# Substitutions in a minibinder against a Bacillales Nudix hydrolase domain-containing protein

The target is a Nudix hydrolase domain-containing protein from Bacillales.

Target sequence: MKIRTVSLCLIRRDDQILVEEIVDEVLKKRLYRPIGGTVEHGENSKQTVIREVMEEIGAEIEEPKLSFVIENIFEYLEETGHEIDFIYEAQLRDRKLYNQEHINGLEGESKYNAVWKPIIGFLNNQHEKLIPDGLLELLLNQHKENISNIKHTSTT

Starting binder sequence: MTLEDIMEGLSKKEVKKVYKKIKKLAKKQIKEGQDFLAIVDKKTLEPTVHPASDFMKVALPDEAFLILFKKVNGEAELVQGMSLDAPQ

A model of the two together, with the target as the first chain:
């Protein structure tokens, strides 16, 4: 069993994020993940996220910034998965892509669609799940910090 | 999944009281057929309600229950929800 290192690119359109759909036919679920992939030998995580977005959707990104690191240990089909996910935030250079409902690309020899999904649609959704685990909570907490700068102090 | 599952740690009476407040707010503020978010501050148990499309404009408490409803026939139908805790 190996620990995978992954770089993922979080791209926003208003309340939506750009994700790939991964159909899990065994568990009968739809999983949604930001665009990205495995860190290759000799790459750093920023190089990886730039390469993967270009490979998967043919797009250039601007100002990728590392915002989160998730240590993700999970169970899948009675096996333990183990990932370190570097979460970069970036913008698409080609602004016309923000007007498309789907951004088509290839992953290896398979076609897939990157789609815009509202973050709030993932709140404990048993049929459509945002991965990696913990990402939804980080996005909700980041939103909390961006909107309000007033910290409530418990008086109890 | 039920409201009691989402609002873990609250008694059944507390859940019912919060839900009544949510329905009252939604009656005044949410249009029929609209998806709406109820934000329940975990410390005060006071809810606010917002159209789901306004999520990015709404301040969140440090710790909250986030509950998505749909207004159907004047009622608040549970769609989904989660507890949001402070980051570790």
């Amino acid at each position: 069993m190996k620990i995978r290192t992954v770089s993922l690119c979080l791209i926003r359109r208003d309340d939506q994020i750009l994700v790939e759909e991964i159909v899990d036919e065994v568990l009968k679920k739809r999983l949604y993940r930001p665009i990205g992939g495995t860190v290759e030998h000799g790459e750093n995580s920023k190089q990886t996220v730039i390469r993967e977005v270009m490979e998967e959707i043919g797009a250039e990104i601007e100002e990728p910034k590392l915002s989160f690191v998730i240590e993700n240990i999970f169970e899948y089909l009675e096996e333990t998965g183990h990932e370190i996910d570097f979460i970069y935030e970036a913008q698409l250079r080609d602004r016309k892509l923000y007007n498309q409902e789907h951004i088509n690309g290839l992953e290896g020899e398979s076609k897939y669609n990157a789609v815009w999904k509202p973050i709030i649609g993932f709140l404990n959704n048993q049929h459509e799940k945002l991965i990696p685990d913990g990402l939804l909570e980080l996005l909700l907490n980041q939103h909390k910090e961006n909107i309000s700068n007033i910290k409530h102090t418990s008086t109890t | 999944m039920t409201l009691e599952d989402i609002m873990e740690g609250l008694s059944k009476k507390e859940v019912k009281k919060v839900y009544k407040k949510i329905k009252k707010l939604a009656k005044k503020q949410i249009k029929e057929g609209q998806d709406f978010l109820a934000i329940v501050d975990k410390k005060t148990l006071e809810p606010t309600v917002h159209p789901a499309s306004d999520f990015m404009k709404v301040a969140l408490p440090d710790e909250a229950f986030l509950i998505l409803f749909k207004k159907v026939n004047g009622e608040a139908e549970l769609v989904q929800g989660m507890s949001l805790d402070a980051p570790q």

All structures and outcomes here are computed predictions, plausible but untested by experiment.

## Helix 2 and the strands of the binder

The first candidate changes the binder's phenylalanine 55 to proline in helix 2 and glycine 81 to tyrosine in strand 4, for a predicted loss. Neither it nor the starting design is placed reliably on the target, so contacts offer no explanation, though proline often disrupts helices. The starting design remains the reference, the best design so far, on which each candidate is built.

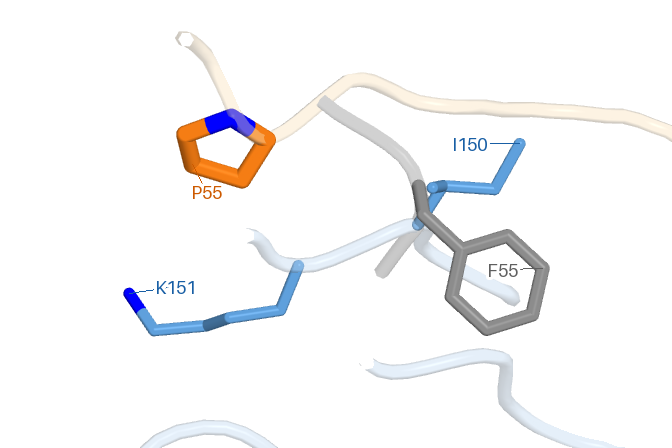
Phenylalanine 55 to proline, with the old binder overlaid on the new pose: old side chain gray, new one orange, and target Ile150 and Lys151 blue. Throughout, dashed lines are the polar contacts of just the one model drawn; the text counts only contacts that most of the models share.

Changing lysine 43 to histidine in a loop and phenylalanine 55 to histidine also gives a predicted loss. Position 55 becomes smaller and more polar, but the binding geometry is still uncertain.

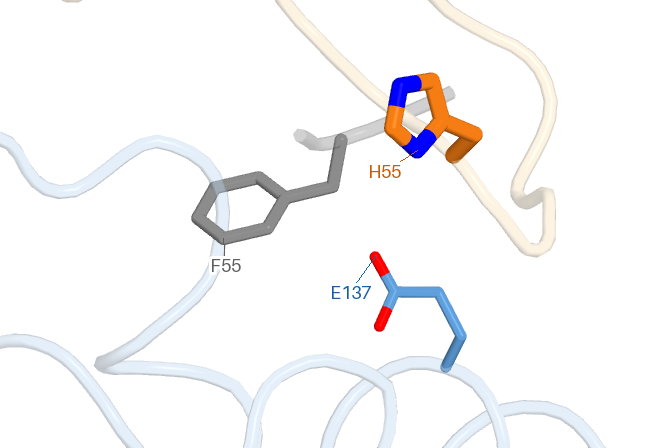
Phenylalanine 55 to histidine, overlaid on the new pose, with target Glu137.

A predicted loss follows from leucine 37 to glutamine in strand 1 with leucine 66 to phenylalanine in strand 3. One adds polarity and the other bulk, and no dependable contacts show which matters.

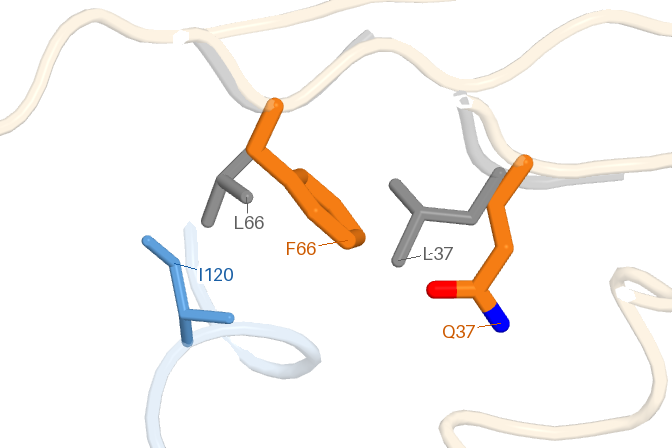
Leucine 37 to glutamine and leucine 66 to phenylalanine, overlaid on the new pose, with target Ile120.

The next candidate pairs leucine 66 to glutamine with glutamine 80 to serine in strand 4, and is another predicted loss. Its placement is unresolved, so the removal of a hydrophobic side chain is only a possible cause.

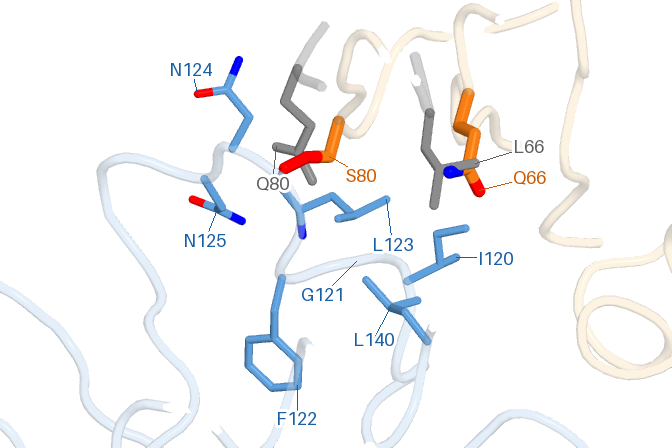
Leucine 66 to glutamine and glutamine 80 to serine, with target Ile120 through Asn125 and Leu140.

## The binder's loops and neighbouring strands

Two loop substitutions, valine 58 to leucine and aspartate 85 to glutamate, produce a predicted loss. Each lengthens a side chain while preserving its chemistry, and no trustworthy interface explains the result.

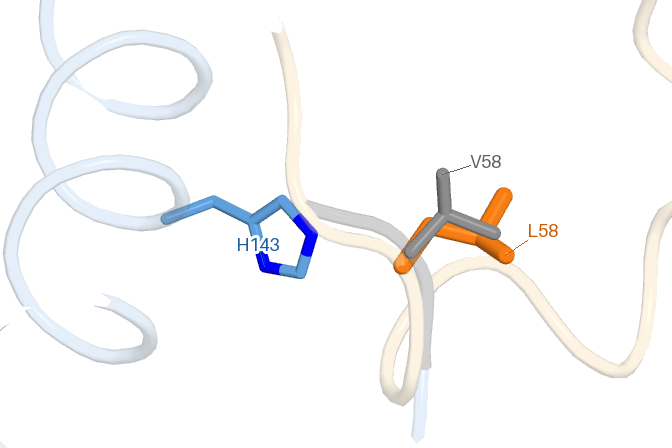
Valine 58 to leucine, with target His143.

Aspartate 62 to lysine with alanine 86 to glycine, both in loops, likewise yields a predicted loss. The pair reverses a charge and may loosen the backbone, with unknown effects on contacts.

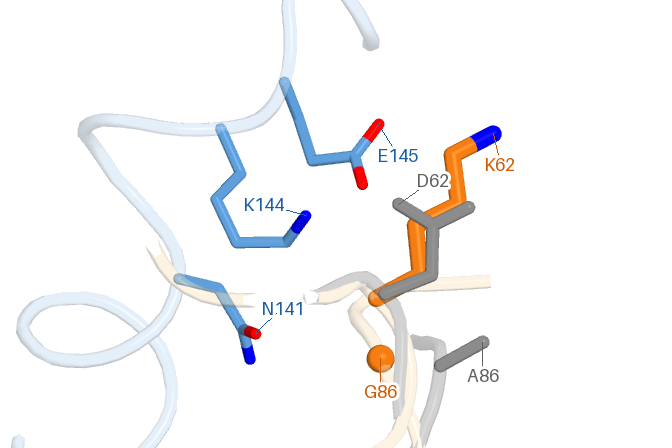
Aspartate 62 to lysine and alanine 86 to glycine, overlaid on the new pose, with target Asn141, Lys144 and Glu145.

With methionine 1 to leucine and leucine 60 to phenylalanine, the prediction is essentially unchanged. Both loop positions stay hydrophobic, the binder still lacks a settled placement, and neither substitution is kept.

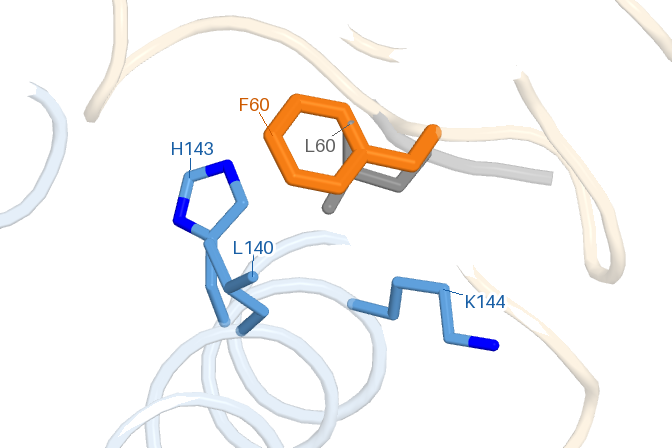
Leucine 60 to phenylalanine, with target Leu140, His143 and Lys144.

Combining alanine 59 to isoleucine in a loop with methionine 82 to tyrosine in strand 4 brings a predicted loss. Both add bulk, but the complex is too uncertain to show whether crowding is responsible.

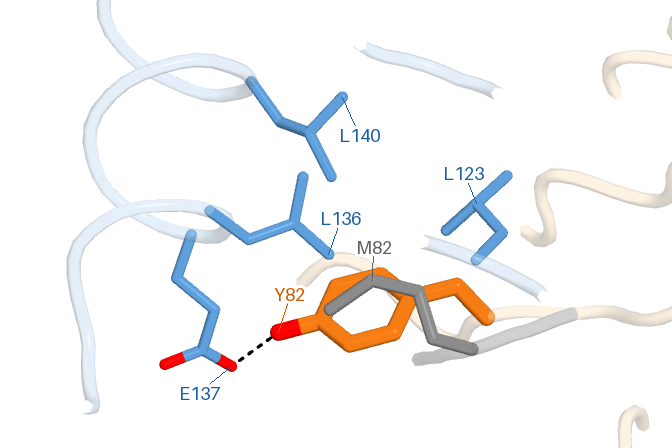
Methionine 82 to tyrosine, with target Leu123, Leu136, Glu137 and Leu140.

Leucine 60 to lysine, together with leucine 68 to phenylalanine in strand 3, results in a predicted loss. The loop acquires a charge and the strand a ring, again without interpretable contacts.

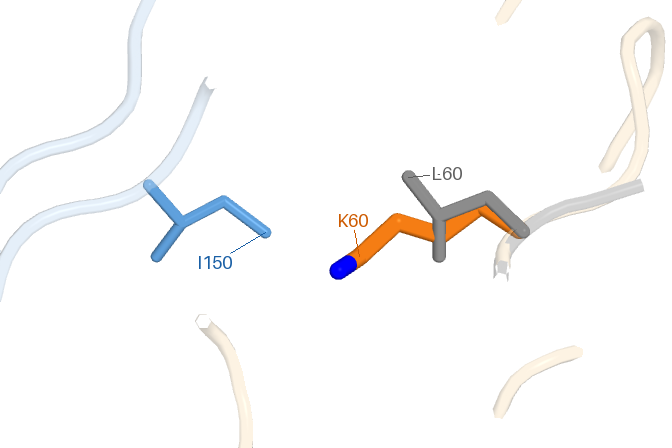
Leucine 60 to lysine, overlaid on the new pose, with target Ile150.

## Helix 2, the following loop and strand 4

Changing methionine 56 to asparagine in helix 2 and valine 79 to lysine in strand 4 gives a predicted gain, and this candidate replaces the starting design as the reference. The binder now has a defined placement, with its Asn56 against target Asp14 and Asp15. A small polar amide plausibly suits this acidic patch better than methionine. Binder Lys79 makes no consistent target contact but could act indirectly, so neither substitution can take sole credit.

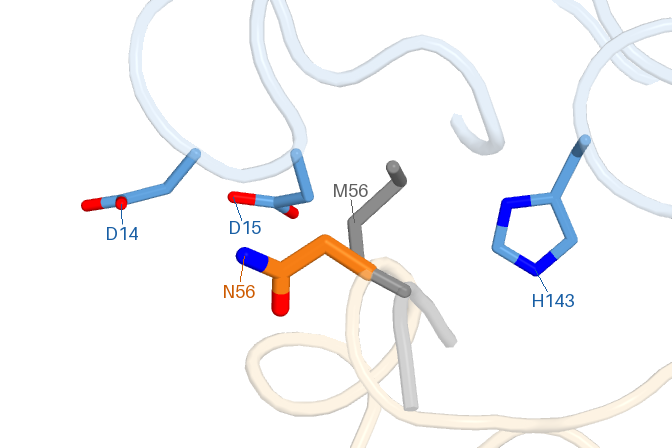
Methionine 56 to asparagine, with target Asp14, Asp15 and His143.

Valine 18 to isoleucine in helix 1 with aspartate 62 to glutamine adds a further predicted gain, and both are carried forward. Position 18 has no lasting target contact in either form. Position 62 retains a backbone hydrogen bond to target Lys144 and, as glutamine, also rests against that residue, perhaps because the longer, neutral side chain fits along the lysine's hydrocarbon stem.

Elsewhere, binder Leu68 meets target Ile120, while binder Phe55 leaves target Asp15 and binder Met82 leaves target Leu136 and Glu137. These mixed changes explain the gain only partly.

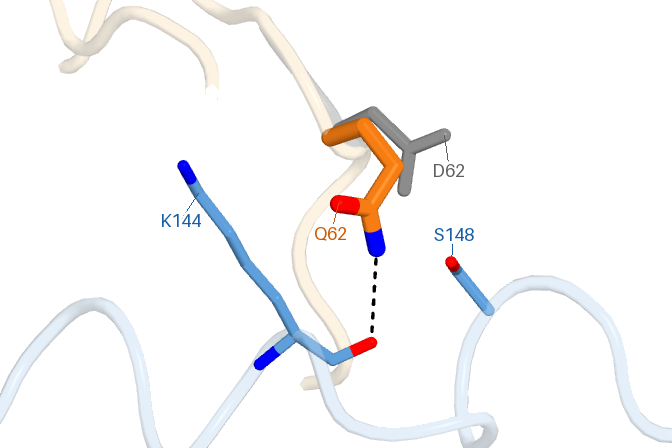
Aspartate 62 to glutamine, with target Lys144 and Ser148.

For serine 53 to asparagine in helix 2 with leucine 60 to methionine, the predicted loss is large. In the reference, binder Ser53 only grazes target Asp15, whereas binder Leu60 lies against target Leu140, His143 and Lys144 and shares a main-chain hydrogen bond with His143. The candidate has no reliable placement. Branched leucine may fill this site better than flexible methionine, although position 53 could also contribute.

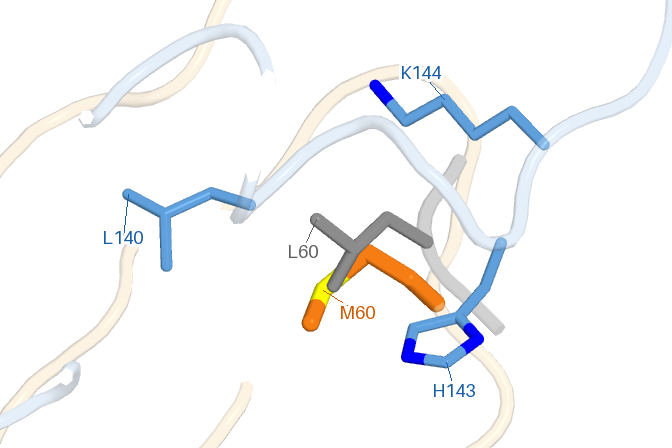
Leucine 60 to methionine, with target Leu140, His143 and Lys144.

Valine 58 to leucine with glutamine 80 to glycine delivers a large predicted gain and sets a new reference. Position 58 keeps its backbone hydrogen bond to target His143. Binder Gln80 hydrogen-bonds to the backbone of target Gly121 and Leu123 and lies against Leu123 and Asn125, whereas Gly80 merely brushes Leu123.

Around it, binder Leu68, Lys79 and Met82 gain packing against target Leu123, Asn124 and Leu136, respectively. Binder Asn56 and Leu68 lose their respective contacts with target Asp14 and Ile120, and binder Gly81 loses a backbone hydrogen bond to target Asn124. Removing the glutamine side chain may let the strands settle more favorably on the target's leucines. Neither substitution is isolated, however, and Leu58 and a smaller residue at 80 each appear in an earlier losing pair on the starting design.

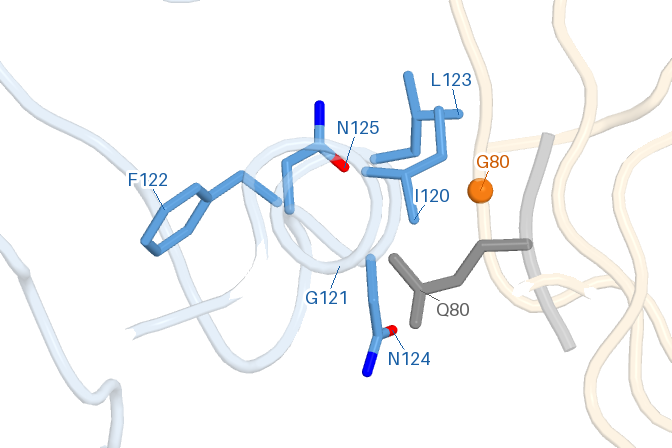
Glutamine 80 to glycine, with target Ile120 through Asn125.

## The surface around target Ile120, Leu140 and His143

Methionine 1 to glutamate with phenylalanine 55 to methionine causes a large predicted loss. In the reference, binder Met1 only skims target Asn125 and Gln126, while binder Phe55 sits against target Ile120, Leu140 and His143. The candidate no longer has a well-defined position. Removing the broad aromatic face from a largely hydrophobic patch is a plausible cause, though the new charge cannot be excluded.

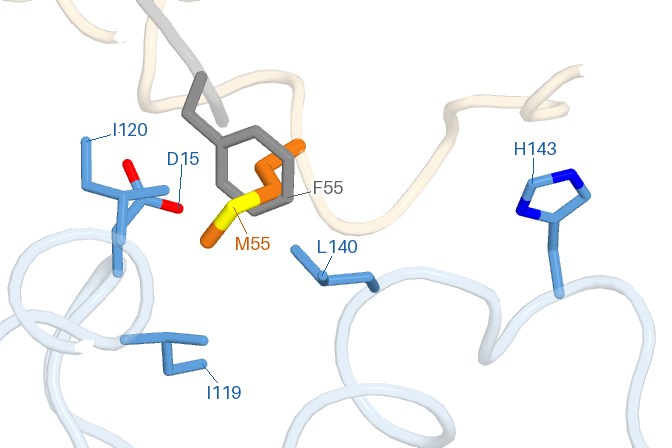
Phenylalanine 55 to methionine, with target Asp15, Ile119, Ile120, Leu140 and His143.

The pairing of leucine 37 to histidine and leucine 60 to glutamine also incurs a large predicted loss. Binder Leu37 contacts target Ile120 in the reference, and binder Leu60 contacts target His143 and Lys144. With both replaced, the placement becomes uncertain, possibly because polar groups stand in poorly for hydrocarbon packing. The earlier methionine result suggests that shape also matters at position 60.

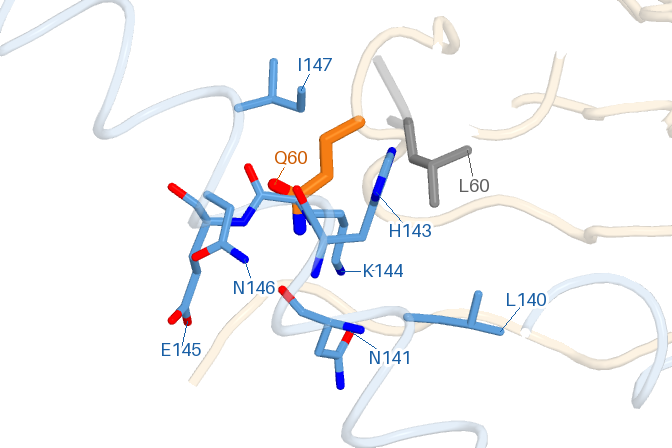
Leucine 60 to glutamine, overlaid on the reference pose, with target Leu140, Asn141 and His143 through Ile147.

Changing phenylalanine 55 to tyrosine and leucine 68 to glutamine leads to a large predicted loss. Binder Tyr55 keeps the phenylalanine's contacts, adds target Asp15 and Ile119, and hydrogen-bonds to target His143. Binder Gln68 still meets target Leu123, while binder Pro87 loses target Asn141. The contacts alone do not explain so large a loss. It may reflect the cost of burying a hydroxyl or an amide against hydrophobic residues.

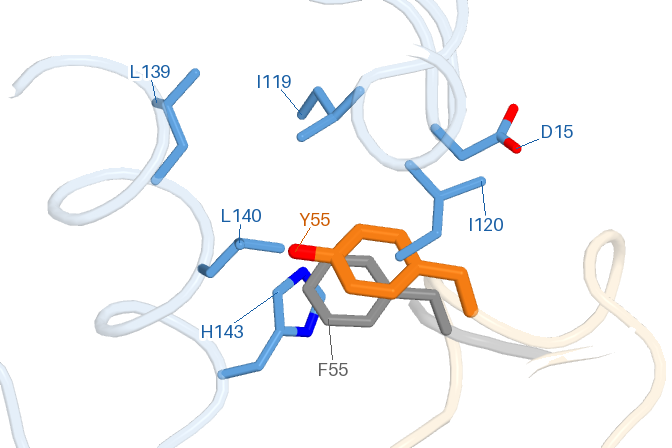
Phenylalanine 55 to tyrosine, with target Asp15, Ile119, Ile120, Leu139, Leu140 and His143.

## The interface as a whole

The best design carries Ile18, Asn56, Leu58, Gln62, Lys79 and Gly80. It shows a large predicted gain over the start and a confidently modelled interface.

Final binder sequence: MTLEDIMEGLSKKEVKKIYKKIKKLAKKQIKEGQDFLAIVDKKTLEPTVHPASDFNKLALPQEAFLILFKKVNGEAELKGGMSLDAPQ

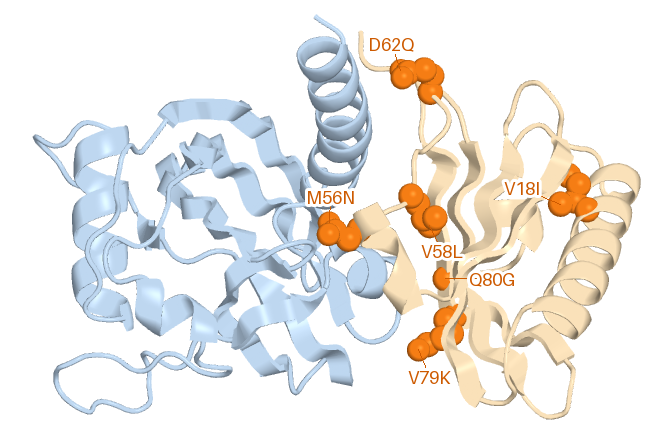
The final complex, with the target pale blue, the binder pale orange and side chains that differ from the start as orange spheres.

The predictions favor a binder that covers target Ile120, Leu123, Leu136 and Leu140 with hydrophobic side chains, here Leu37, Phe55, Leu66, Leu68, Met82 and Leu84. Binder Leu60 extends this packing to target His143 and Lys144. Backbone hydrogen bonds link binder Leu58 to target His143, binder Gln62 and Asp85 to target Lys144, and binder Gly81 to target Leu123.

At the margins, the favored binder has a small polar asparagine at 56 beside target Asp15, a neutral glutamine at 62, a lysine at 79 against target Asn124, and a glycine at 80 that leaves room near target Leu123.

The predictions argue against polar replacements for binder leucines 37, 60, 66 and 68, against methionine at 60, and against all the tested replacements for Phe55, even tyrosine with its extra hydrogen bond. Because every substitution comes in a pair, these preferences are inferences, but together they favor well-fitted hydrophobic packing over additional polar contacts.